Scientist: This site on an M67 family peptidase mixes aromatic and aliphatic side chains with charged ones. How does a nanobody cover the oily parts while accommodating the charges?

The target is: MRIIFSRLLWEDIRRHSAEGYPEEICGILIGEERGAERRVSRLVRAGNRMEENRRRRYLIEPLELARVERDADARGETLLGFYHSHPDHPPRPSETDLAWAWPFYSYVIQSVVKGEPKEGRCWRLREDGKGFREEEIVVE

The starting nanobody is: QVQLVESGGGLVQPGGRLRLSCAASGFTFSLAVMQWYRQSPGTERELVAAIYVVGGGTDYGDSVKGRFTISRDNAKTTVYLEMNSLKPEDTATYYCSAMYRGKEYWGRGTQVTVSS

Predicted complex (target, then binder):
């Protein structure tokens, strides 16, 4: 399993994460999936609506998720997953991330320490729902 | 193919209780986020409750918090809605919904009527 970014898109995630420090930010990963590979073609940053949901429960609402999926499908694209930042914390899923995770999506977590983006890692919920499994990030 | 079949609806007096069930098939139930929605004539569907995959995450609409409880039994591939302290404004068609692999699926609904 691996998720592939262009250098520009990867830098956009890091920039967004740094711009939001010390707050957590989030966004959506869109692209195409072929077999075990996911290729990201664009990002959608969280807007005011998603920020309000994040404050309540740090998740996209189910109907909003369905809308995003339909919009991507209409463009010949696929919703691949999400990214969010961990201000001053490692790029690993929290207990909250686990409790509210959607299966089948990639979760990119970008660590930001003292305002500077550090390591980013990607995770998927295990099929048994009892934790995350790491997905390789490839930057091209 | 995906099937969601709701049951347990009916007529009940204010202050009463009901338990809705949604039997699911055609997908890996334990990997779906399960939900209940409701709709009254002339209104949009509104979220009643959602239960996530890990079984720790539940969410409720503001008007039902503290009165309704969502639960799931993965072995029976069934999601439940326990409805207590029912009010006339809870009268609606209740729909089971599954979010699985980025696709939404809907049952045909079960009617709940709260009336004196």
């Amino acid at each position: 399993m691996r998720i592939i970014f262009s250098r520009l898109l990867w830098e956009d995630i890091r920039r967004h994460s740094a711009e939001g420090y010390p707050e957590e930010i989030c966004g959506i990963l869109i692209g195409e999936e072929r077999g075990a590979e996911r290729r990201v073609s664009r990002l959608v940053r969280a807007g005011n609506r998603m920020e309000e949901n994040r404050r309540r429960r740090y998740l996209i609402e189910p109907l909003e998720l369905a809308r995003v999926e339909r919009d991507a499908d209409a463009r010949g694209e696929t919703l691949l997953g999400f990214y969010h930042s961990h201000p001053d914390h490692p790029p690993r899923p929290s207990e909250t991330d686990l409790a509210w995770a959607w299966p089948f999506y990639s979760y990119v977590i970008q660590s930001v320490v003292k305002g500077e983006p550090k390591e980013g890692r990607c995770w998927r919920l295990r099929e048994d729902g009892k934790g995350f499994r790491e997905e390789e990030i490839v930057v091209e | 193919q995906v099937q969601l079949v709701e049951s347990g609806g009916g007529l009940v007096q204010p202050g009463g209780r009901l338990r809705l069930s949604c039997a699911a098939s055609g997908f890996t139930f334990s990997l779906a986020v399960m939900q209940w929605y409701r709709q009254s004539p002339g209104t949009e569907r509104e979220l009643v409750a959602a239960i996530y995959v890990v079984g720790g995450g539940t969410d409720y609409g503001d008007s039902v918090k503290g009165r309704f409880t969502i639960s799931r039994d993965n072995a029976k591939t069934t999601v439940y809605l326990e409805m207590n302290s029912l009010k006339p404004e809870d009268t609606a068609t209740y729909y089971c919904s599954a979010m699985y692999r980025g696709k939404e699926y809907w049952g045909r609904g079960t009617q709940v009527t709260v009336s004196s």

Colleague: Every structure and outcome here is computed, not measured. Numbering is sequential along each chain, with no antibody scheme. Initially, binder Leu31, Tyr100 and Arg101 meet target Phe104, while binder Tyr52 lies against target Trp100 and Trp102.

Scientist: Does mutating binder Leu31 to Arg and Gly57 to Tyr weaken or strengthen the grip?

Colleague: It weakens the predicted grip. Leu31 rests on target Phe104 and Glu127, and Gly57 grazes target Ala99 and Trp100. The variant has no reliable placement, so contacts cannot explain the loss.

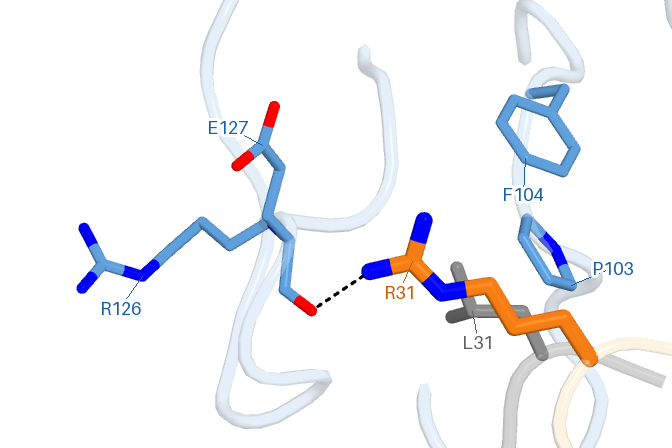
Leu31 to Arg near target Phe104 and Glu127, with the old side chain gray, the new one orange and target residues blue. In every panel, a dashed line is a polar contact in that particular model; the text follows the consensus of the predictions, so the two can differ.

Scientist: Is Tyr52 to Leu with Tyr100 to Asp an improvement or a regression?

Colleague: A predicted regression. The new contacts are uncertain, but removing the rings that meet target Trp100, Trp102 and Phe104 may sacrifice packing.

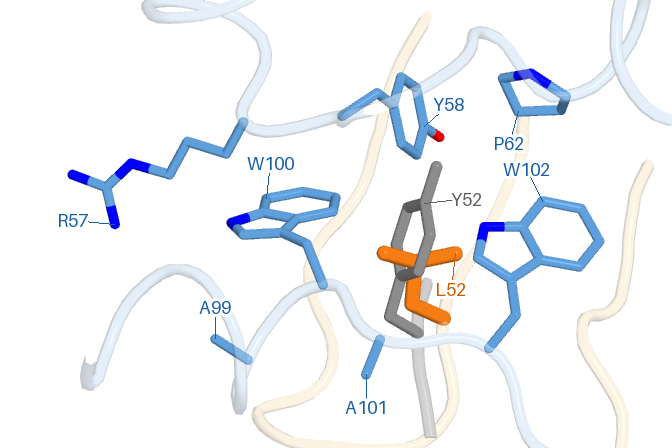
Tyr52 to Leu near target Trp100 and Trp102.

Scientist: What is expected of Tyr100 to Asp with Gly102 to Ser?

Colleague: Probably diminished binding. Asp replaces a ring that meets target Phe104, while Gly102 only brushes target Glu69 and Tyr105. Neither replacement can be placed confidently.

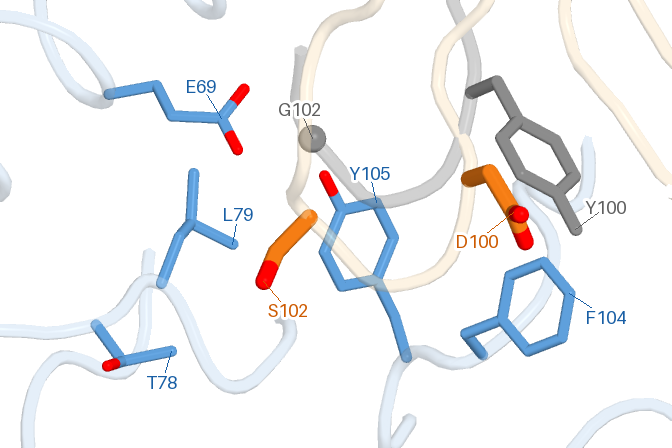
Gly102 to Ser and Tyr100 to Asp near target Glu69, Phe104 and Tyr105.

Scientist: With Tyr52 to Phe and Thr58 to Ala, does binding drop?

Colleague: No, predicted binding climbs, making this the current lead. Phe52 keeps target Trp100 and Trp102 and adds target Tyr58 and Ala101. Binder position 58 hardly touches target Trp100 either way. Shedding the hydroxyl may suit these oily surroundings, though neither mutation is isolated.

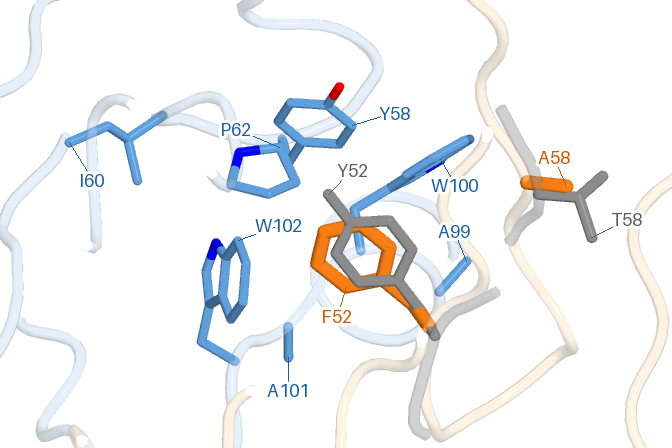
Tyr52 to Phe and Thr58 to Ala near target Tyr58, Trp100, Ala101 and Trp102.

Scientist: Would Leu31 to Thr with Val54 to Ile be a step backward?

Colleague: Yes, modelled binding worsens. Val54 nestles against target Leu98, Leu125 and Gly129. Thr31 might offer target Phe104 less nonpolar surface, but the variant's arrangement is unresolved.

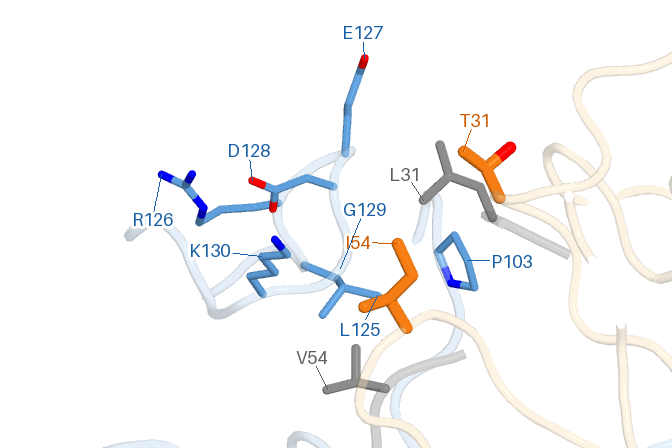
Val54 to Ile and Leu31 to Thr near target Leu125, Glu127 and Gly129.

Scientist: What does Leu31 to Ile with Phe52 to Met do to affinity?

Colleague: It reduces predicted affinity. Both replacements remain hydrophobic, so shape may matter against the target's rings, although there is no dependable structure to show it.

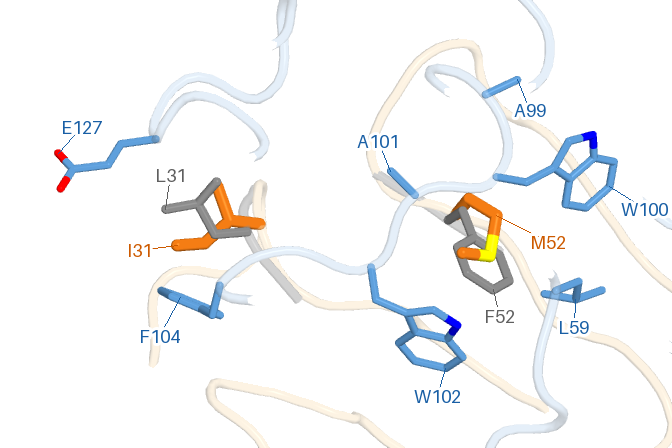
Phe52 to Met and Leu31 to Ile near target Trp100, Trp102 and Phe104.

Scientist: Does Phe52 to Val with Asp59 to Glu loosen or tighten the grip?

Colleague: It loosens the predicted grip greatly. In the current lead, Asp59 forms a salt bridge with target Arg57 and a hydrogen bond with target Tyr58. Longer Glu might disturb these, and Val lacks Phe52's ring, but their positions are uncertain.

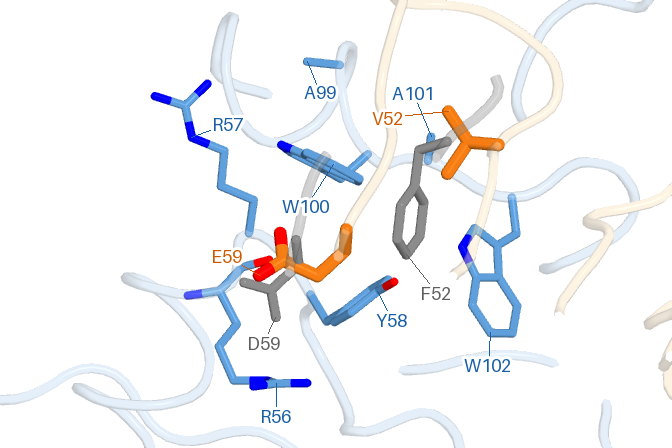
Asp59 to Glu and Phe52 to Val near target Arg57, Tyr58 and Trp100.

Scientist: Is Tyr100 to Phe with Arg101 to Val better or worse than the current lead?

Colleague: Worse, by prediction. Both original residues lean on target Phe104. Without a trustworthy model of the variant, the cause stays open.

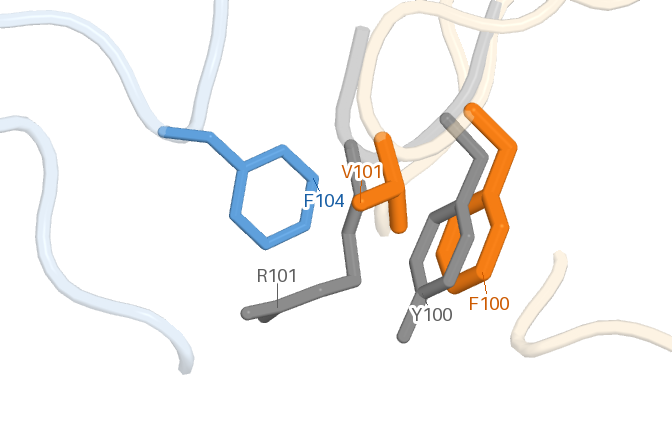
Tyr100 to Phe and Arg101 to Val near target Phe104.

Scientist: What should I expect from Tyr100 to Lys with Gly102 to Asn?

Colleague: Weaker binding is expected. Gly102 has little contact to lose, so losing the ring beside target Phe104 is a possible cause, though the new geometry is unclear.

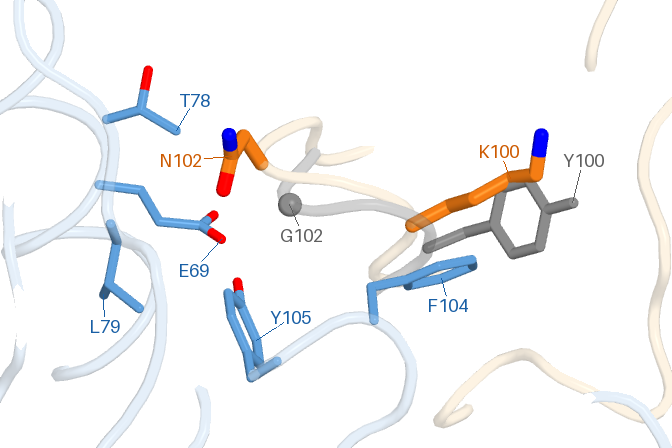
Gly102 to Asn and Tyr100 to Lys near target Glu69, Phe104 and Tyr105.

Scientist: Judge Gly102 to Lys with Glu104 to Met: does binding drop?

Colleague: No, computed binding climbs sharply, and this becomes the current lead. Where glycine barely reaches, Lys102 forms a salt bridge with target Glu33, lies along target Glu69 and Tyr105, and hydrogen bonds to target Leu79's backbone, despite positive target Arg38 nearby. Met104 trades a salt bridge with target Arg70 for packing against the target's helical Pro62, Leu63 and Ala66. Binder Leu47 also gains target Glu61. Either mutation, or both, could be responsible.

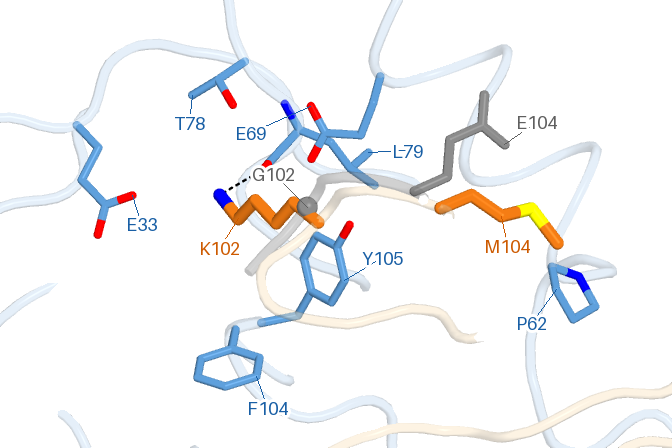
Gly102 to Lys and Glu104 to Met near target Glu33, Pro62, Leu79 and Tyr105.

Scientist: Would Leu31 to Gly with Asp59 to Ser set the binder back?

Colleague: Yes, predicted binding worsens greatly. Ser59 keeps target Trp100 and adds target Leu59, but Gly31 only skims target Pro103, Phe104 and Glu127. Losing leucine's packing plausibly hurts.

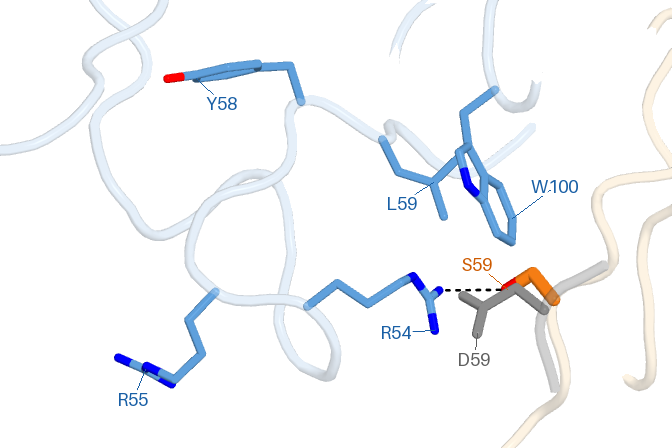
Asp59 to Ser near target Leu59 and Trp100.

Scientist: How does Asp59 to Asn with Arg101 to Phe affect affinity?

Colleague: It lowers modelled affinity. Phe101 meets target Phe104 as arginine does, while Asn59 largely loses aspartate's contact with target Trp100. That, or either lost charge, may contribute.

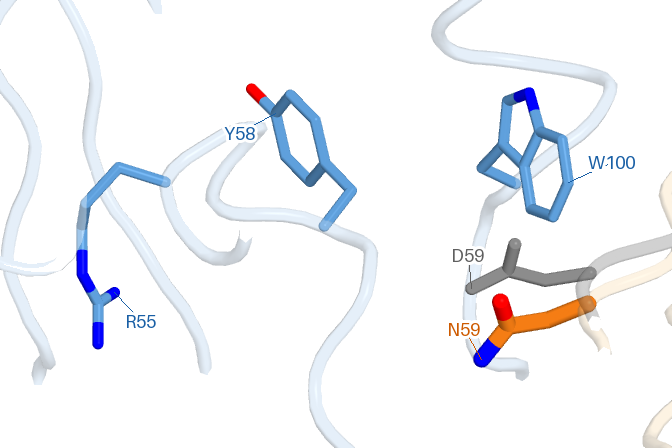
Asp59 to Asn near target Arg55, Tyr58 and Trp100.

Scientist: Does Leu31 to Pro with Phe52 to Tyr weaken or strengthen the grip?

Colleague: It weakens the predicted grip markedly. Pro31 retains target Phe104 and Glu127, Tyr52 loses target Ala101, and binder Val53 gains target Leu125. These small shifts don't explain so large a loss.

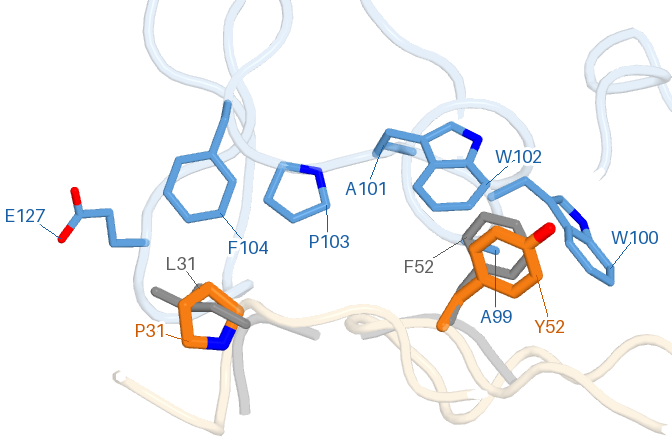
Phe52 to Tyr and Leu31 to Pro near target Trp100, Ala101 and Phe104.

Scientist: Is Lys102 to Gly with Met104 to Phe an improvement or a regression?

Colleague: A computed regression. Gly102 forfeits lysine's salt bridge and hydrogen bond. The new Phe exchanges target Pro62 and Leu63 for target Leu65 and Trp102. Binder Leu31, Gln35 and Leu47 also lose contacts, suggesting a wider disturbance.

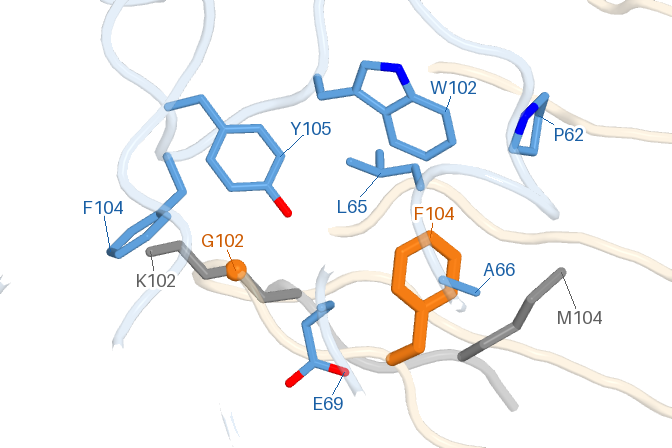
Lys102 to Gly and Met104 to Phe near target Leu65, Ala66, Glu69 and Trp102.

Scientist: What is the expected outcome of Gly57 to Ala?

Colleague: Probably improved binding, and it becomes the current lead. Ala57 settles against target Ala99 and Trp100, which glycine scarcely reaches. This mutation alone earns the credit, presumably because its methyl fills a small gap.

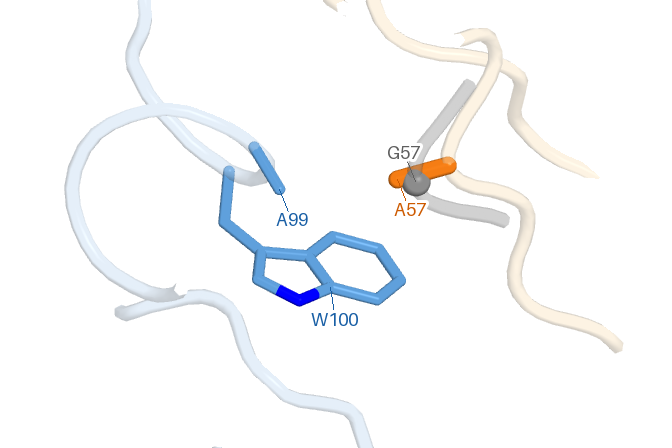
Gly57 to Ala near target Ala99 and Trp100.

Scientist: With Leu31 to Glu and Tyr100 to Thr, does binding drop?

Colleague: Yes, predicted binding drops steeply. Both positions lose close contact with target Phe104, whose ring probably prefers oilier partners. Binder Lys102 also loses target Glu69 and the bond to target Leu79, although binder Val54 gains target Gly129.

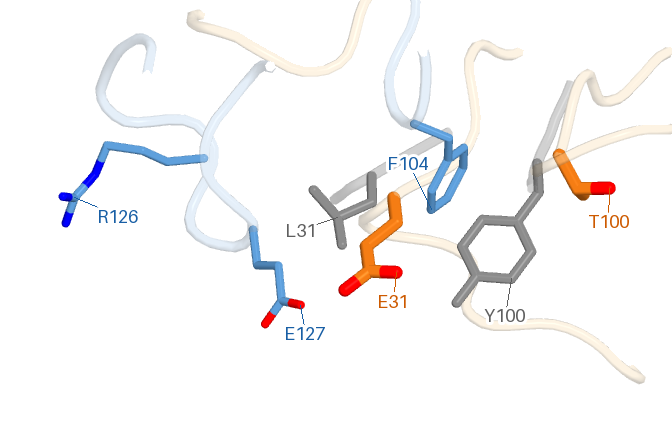
Leu31 to Glu and Tyr100 to Thr near target Phe104 and Glu127.

Scientist: Would Tyr100 to Asn alone be a step backward?

Colleague: Yes, modelled binding worsens. Asn100 hardly reaches target Phe104, and binder Met104 loses target Leu63. This isolates Tyr100's value, which likely comes from its broad ring.

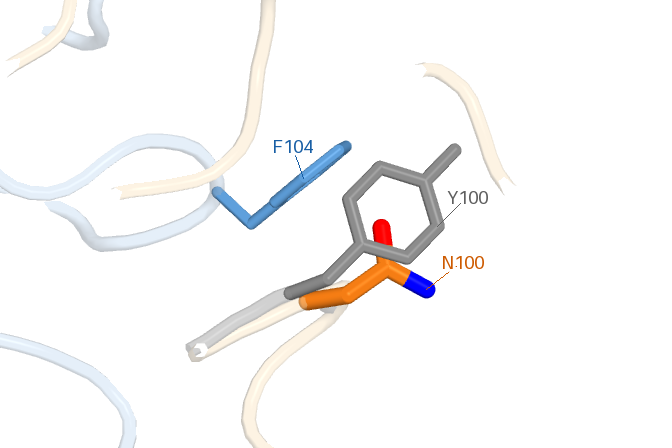
Tyr100 to Asn near target Phe104.

Scientist: What does Leu31 to Thr with Val54 to Ile do to the current lead's affinity?

Colleague: It greatly reduces predicted affinity. Ile54 keeps target Leu98 and Leu125 and adds target Gly129, but Thr31 only grazes target Phe104 and Glu127. The lost leucine packing seems the likelier cause.

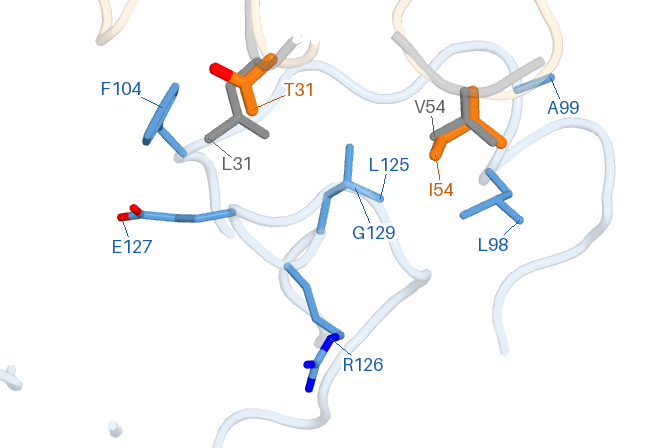
Val54 to Ile and Leu31 to Thr near target Leu98, Phe104, Leu125 and Glu127.

Scientist: Which design is best overall?

Colleague: The one carrying Tyr52 to Phe, Gly57 to Ala, Thr58 to Ala, Gly102 to Lys and Glu104 to Met. Its predicted binding is far better than the start's, with a confidently modelled interface.

Its sequence is: QVQLVESGGGLVQPGGRLRLSCAASGFTFSLAVMQWYRQSPGTERELVAAIFVVGGAADYGDSVKGRFTISRDNAKTTVYLEMNSLKPEDTATYYCSAMYRKKMYWGRGTQVTVSS

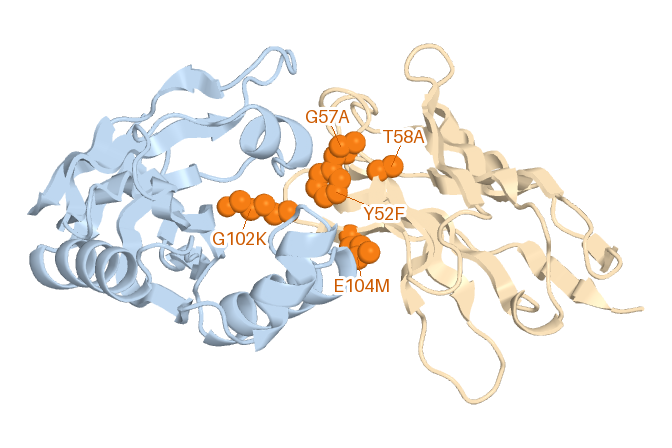
The final complex, with the target pale blue, the binder pale orange and side chains that differ from the start as orange spheres.

Scientist: So what does this target want from a binder?

Colleague: The predictions favor well-fitted cover for its aromatic loop: binder Leu31, Tyr100 and Arg101 around target Phe104, an aromatic Phe52 against target Trp100 and Trp102, and a small Ala57 beside target Ala99. They favor pairing a long, positive Lys102, reaching target Glu33, with a flexible, nonpolar Met104 on the target helix. Binder Asp59 stays acidic, pairing with target Arg56 in the final model.

They disfavor trading binder Tyr100 for a small polar residue. Variants that replace binder Leu31 or Asp59, or remove the ring at binder position 52, also fare worse, though always alongside another mutation, so those cautions are less certain.